Biochemist: The target is a DUF4440 domain-containing protein from Cyanobacteriota: MNSVMIETIRNFSKRWNEMSATKNLSGMVALYATDTLWLPPNDARSIGTIAVRETYERLFQAQNISLVHTTDNIMVSKLGDMATEIGAYELSMDTPQGEFKDKGKYFFLLIKVDGEWKIAADMFNSDKPVLEQRS

The starting nanobody, numbered sequentially along its chain, is: EVQLQESGGGLVQAGGSLRLSCAASGRTDSIRTMGWFRQAPGKEREFVAEIMFTFNVPYYADSVKGRFTISRDNAKNTVYLQMNSLKPEDTAVYYCAAKLLGAKSYGYWGQGTQVTVSS

Structural biologist: Every structure and outcome here is predicted; none comes from measurement.

Biochemist: Does E50Y/Y59E/L101W improve predicted binding over the start? In the binder's CDR2, E50 forms a salt bridge with target R58, while Y59 rests against that arginine and hydrogen-bonds to its backbone. CDR3's L101 contacts target I50 and A51.

Structural biologist: No, predicted binding declines, and no reliable pose emerges. Disturbing both partners of R58 may be costly, though the bulky tryptophan could also be responsible.

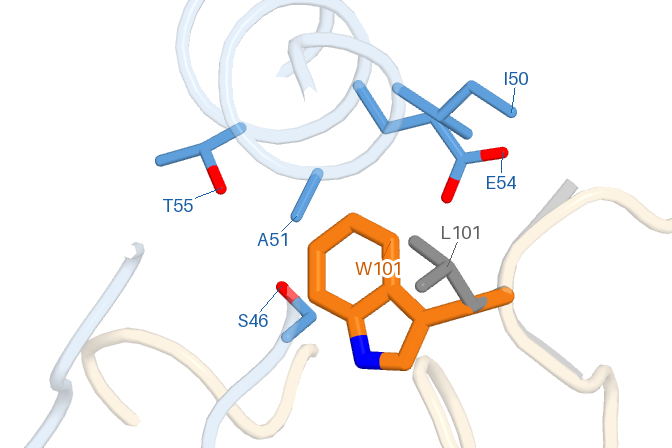
L101W, overlaid on the earlier pose near target I50 and A51, with the old side chain gray, the new one orange and target residues blue. These views use one predicted model apiece and draw its polar contacts as dashes; the text follows the consensus of the predictions, so the two can differ.

Biochemist: Is M52L/F53R/K104R predicted to bind worse? In CDR2, M52 lies against target R58 and L59, and F53 against target D43. CDR3's K104 has no consistent partner.

Structural biologist: Yes, worse in the prediction, with placement uncertain. Arginine might pair with D43 in principle, but nothing here supports that.

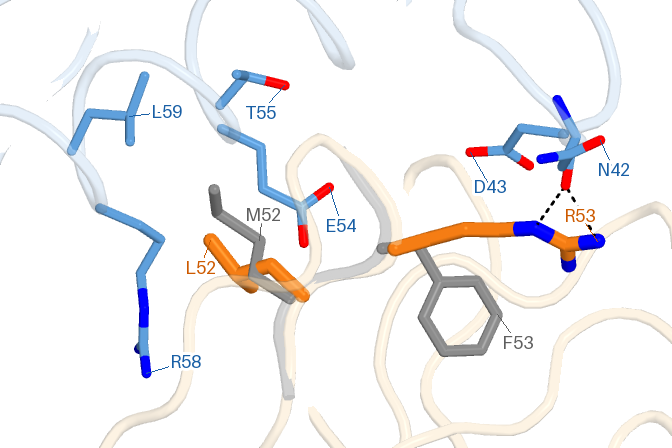
M52L/F53R beside target D43, R58 and L59.

Biochemist: Is E50I/T54M/L101M a help or a liability? Besides the binder's E50 and L101, it changes CDR2's T54, which hydrogen-bonds to target T55 and touches F124.

Structural biologist: A predicted liability, without a dependable pose. Isoleucine cannot keep the salt bridge, which is one possible cause.

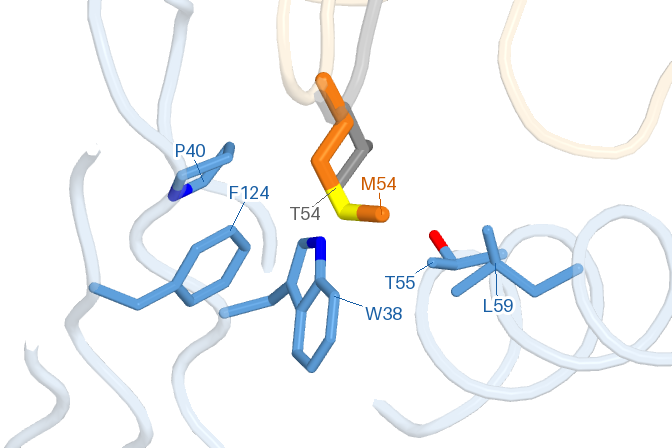
T54M near target W38, T55 and F124.

Biochemist: Is D29L/M52L/F53N expected to bind less or more avidly? CDR1's D29 only grazes target A44, and the other swaps revisit the contacts with target R58, L59 and D43.

Structural biologist: Less avidly, by prediction. The pose is unresolved, and I cannot separate the three effects.

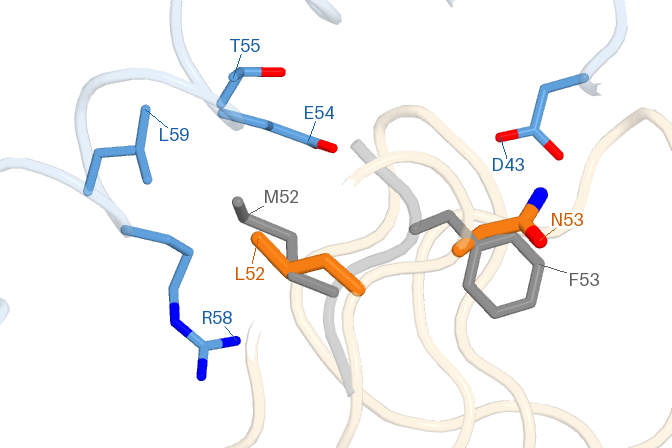
M52L/F53N, overlaid on the earlier pose near target D43, R58 and L59.

Biochemist: How does M52K alone change engagement? That methionine sits against target R58 and L59.

Structural biologist: It weakens modelled engagement, leaving no trustworthy pose. Lysine probably brings an unwelcome positive charge next to an arginine and a nonpolar leucine.

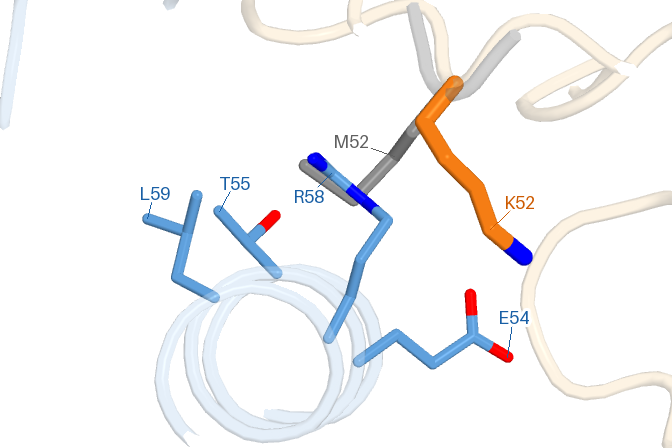
M52K beside target R58 and L59.

Biochemist: What does T54D/F55R/Y59D do to the bound state? The binder's T54 meets target T55 and F124, and Y59 meets R58. CDR2's F55 nestles among target L59, Y89, L91 and F124.

Structural biologist: The bound state is predicted to be destabilised, and its geometry is unclear. Burying charges in that hydrophobic patch would plausibly cost too much lost hydration.

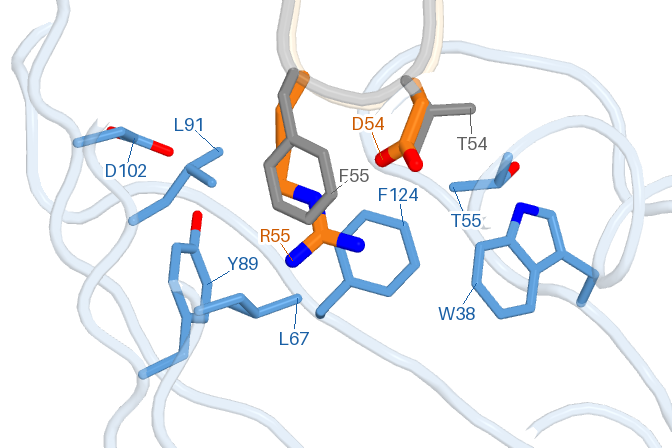
T54D/F55R among target T55, Y89, L91 and F124.

Biochemist: Does E50Q/F53K/V57T improve modelled binding? The binder's E50 pairs with target R58, F53 touches D43, and CDR2's V57 touches M93.

Structural biologist: No, computed binding declines, with no settled pose. The variant gives up a charge pair, an aromatic ring and some nonpolar surface, any of which might matter.

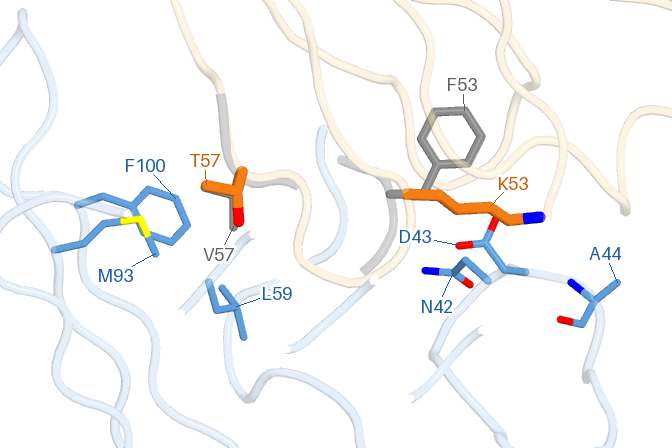
F53K/V57T, overlaid on the earlier pose near target D43 and M93.

Biochemist: Is M52I/T54V/F55D predicted to bind worse? The original residues cover target T55, R58, L59 and the hydrophobic patch.

Structural biologist: Yes, it is expected to bind worse and cannot be placed reliably. I suspect aspartate in place of the ring, although it is not isolated. The starting sequence remains the best design so far.

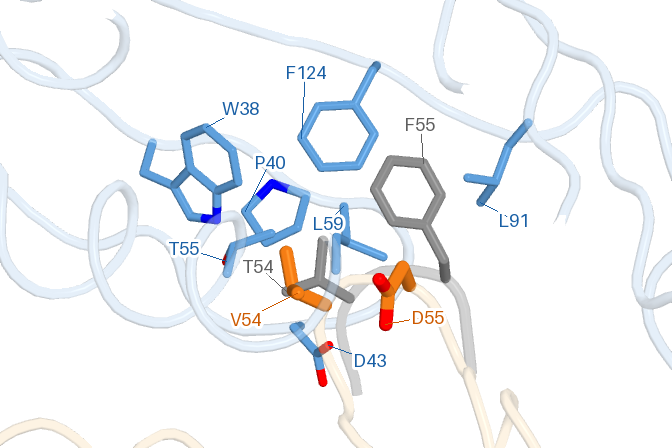
T54V/F55D, overlaid on the earlier pose near target T55, L59, L91 and F124.

Biochemist: Is Y59F a help or a liability? It removes the hydroxyl from the binder's tyrosine, which contacts target R58 and hydrogen-bonds to its backbone.

Structural biologist: It greatly improves predicted binding and is carried forward. The binder's F59 lies against target R58 and A62, and its V57 gains contact with target L59. A less polar ring probably settles better here, outweighing the lost hydrogen bond.

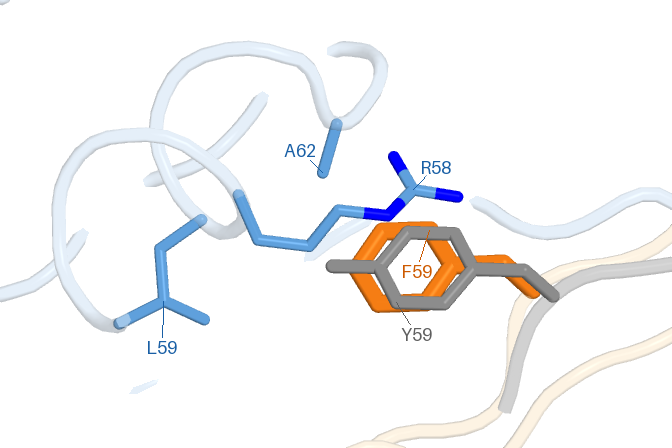
Y59F beside target R58, L59 and A62.

Biochemist: Is R32Q predicted to bind less or more avidly than the best design so far? CDR1's R32 just brushes target A44, R45 and S46.

Structural biologist: Far less avidly, in the prediction. Glutamine instead skims target E54 and T55, and the binder's N74 loses a hydrogen bond to the backbone of target N42. Such small changes do not readily explain so large a drop.

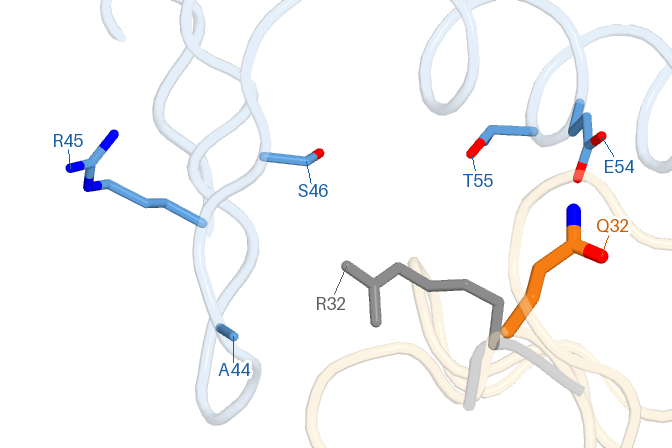
R32Q with target A44, R45, S46, E54 and T55.

Biochemist: How does M52L/T54P/F55Y change engagement? The binder's M52 now touches target T55, R58 and L59, its T54 touches T55 and F124, and F55 occupies the hydrophobic patch.

Structural biologist: It strengthens predicted engagement, so all three swaps stay. Leucine retains target R58 and L59, proline adds W38, and tyrosine adds T55 and L67, although the binder's N74 hydrogen bond is lost here too. Broader packing, perhaps with a stiffer loop, could explain the gain, but no single swap can take credit.

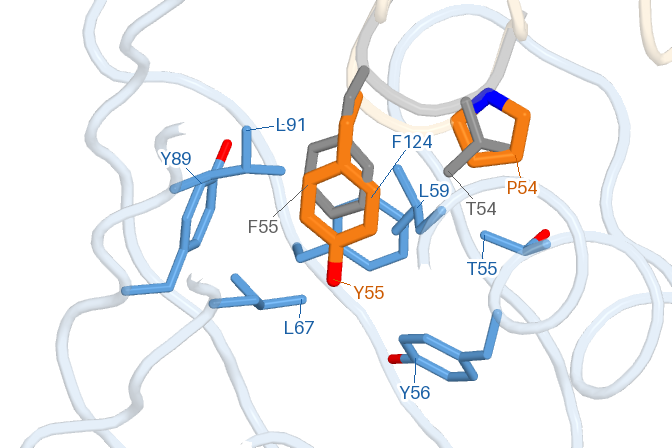
T54P/F55Y among target T55, L59, L67, Y89, L91 and F124.

Biochemist: What does N56Q do to the bound state? CDR2's N56 hardly reaches target F100.

Structural biologist: The modelled bound state is essentially unaltered, so the swap is not kept. Glutamine only grazes target F100 and Q133, probably too lightly to matter.

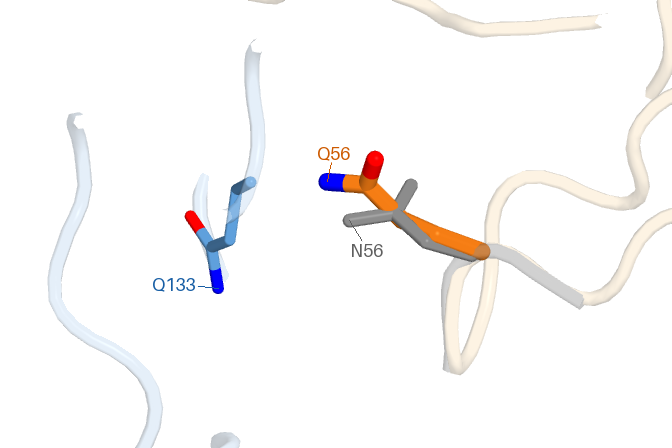
N56Q near target Q133.

Biochemist: Does F53Q/P54L/Y55N improve computed binding? The binder's F53 touches target D43, P54 meets W38, T55 and F124, and Y55 fills the patch.

Structural biologist: No, predicted binding declines sharply, and no credible pose remains. Removing two aromatic rings and the proline probably dismantles the central packing.

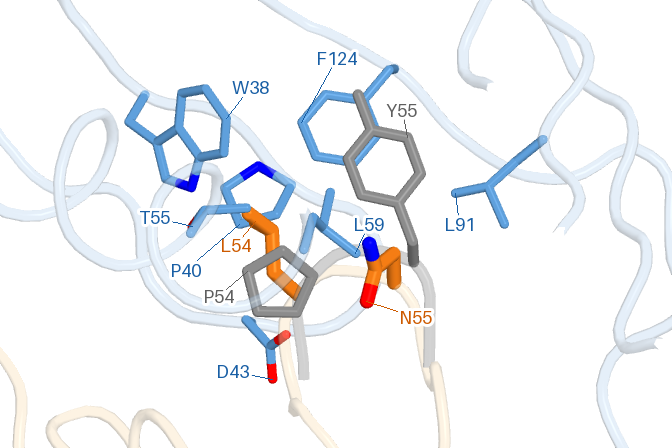
P54L/Y55N, overlaid on the earlier pose near target W38, L59, L91 and F124.

Biochemist: Is N56Q/A103R/S105G expected to bind worse? The binder's N56 grazes target F100. In CDR3, A103 grazes target E54 and S105 has no regular partner.

Structural biologist: No, it is predicted to bind better, and becomes the best design so far. Q56 skims target F100 and Q133, R103 still only brushes E54, and G105 has no steady contact. Framework G66 gains a backbone hydrogen bond with target P96. Since N56Q alone is neutral, the CDR3 swaps or the combination probably matter, but their contacts do not show how.

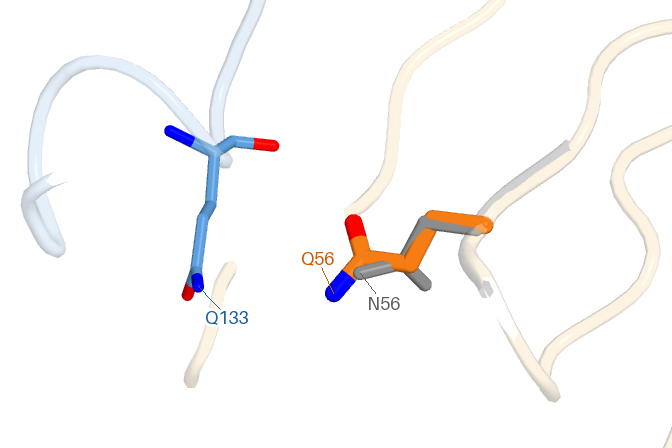
N56Q in this variant, near target Q133.

Biochemist: Is L100V a help or a liability? CDR3's L100 has only glancing contact with target E54.

Structural biologist: Neither; it is about neutral in the prediction, so leucine stays. Valine is similarly peripheral. The binder's K99 comes near the like-charged target R58, with no evident net effect.

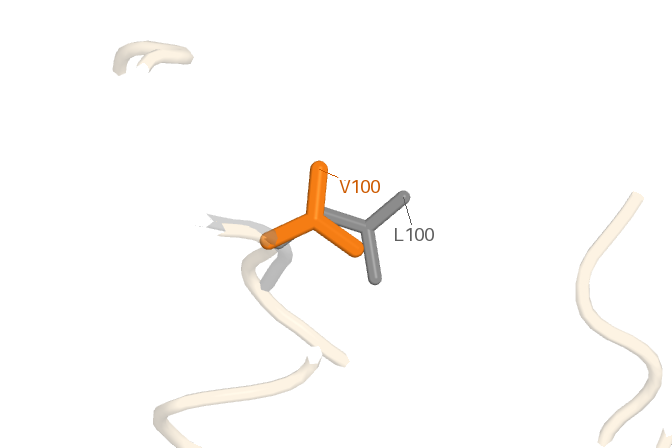
L100V, with no target residue close enough to be drawn.

Biochemist: Is F53L/F59L/L101H expected to bind less or more avidly? The binder's F53 meets target D43, F59 meets R58, A62 and M93, and L101 meets I50 and A51.

Structural biologist: Far less avidly, by prediction, with no convincing pose. Losing two rings and putting polar histidine against nonpolar residues could each contribute.

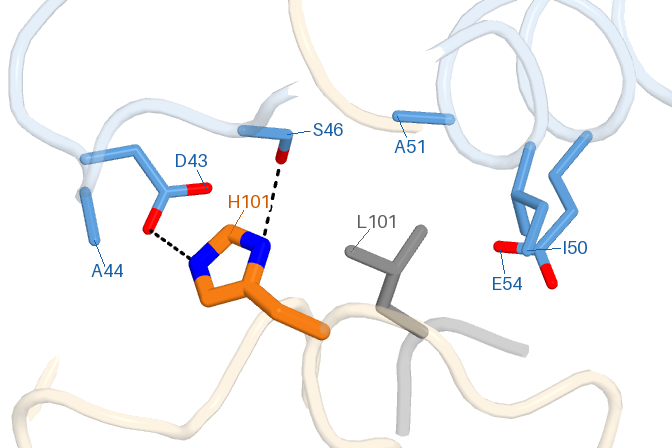
L101H near target I50, A51 and E54.

Biochemist: Which design is best overall?

Structural biologist: The one carrying M52L/T54P/F55Y/N56Q/Y59F/A103R/S105G, predicted to bind far better than the start, with a confidently modelled interface: EVQLQESGGGLVQAGGSLRLSCAASGRTDSIRTMGWFRQAPGKEREFVAEILFPYQVPFYADSVKGRFTISRDNAKNTVYLQMNSLKPEDTAVYYCAAKLLGRKGYGYWGQGTQVTVSS

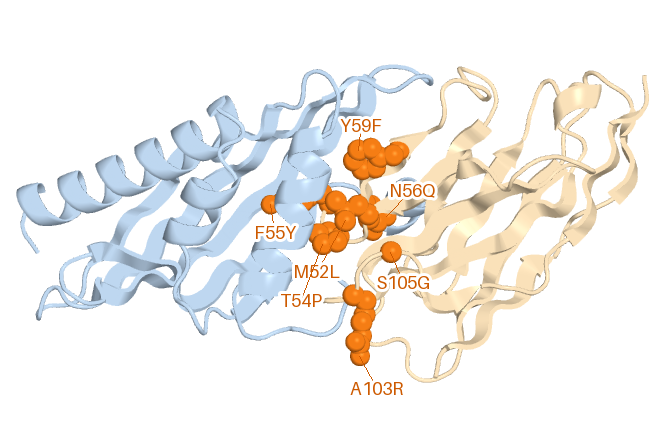
The final complex, with the target pale blue, the binder pale orange and side chains that differ from the start as orange spheres.

Biochemist: What does this target want from a binder?

Structural biologist: The predictions favor a largely nonpolar CDR2. That means an aromatic at binder position 55 for the patch around target Y89, L91 and F124, supported by L52 and P54, and phenylalanine rather than tyrosine at 59 against target R58 and A62.

Around this core, they favor keeping the binder's R32, which in the final design hydrogen-bonds to the backbone of target A44. The binder's E50 pairing with target R58, F53 against D43 and L101 against I50 and A51 also look worth keeping, though these are only changed alongside other positions. The framework contributes untested contacts, including salt bridges from R72 to target D43 and from D73 to target R134.

The predictions disfavor lysine at binder position 52, glutamine at 32, and combinations that replace the rings at 53 or 55 with charged or polar non-aromatic side chains.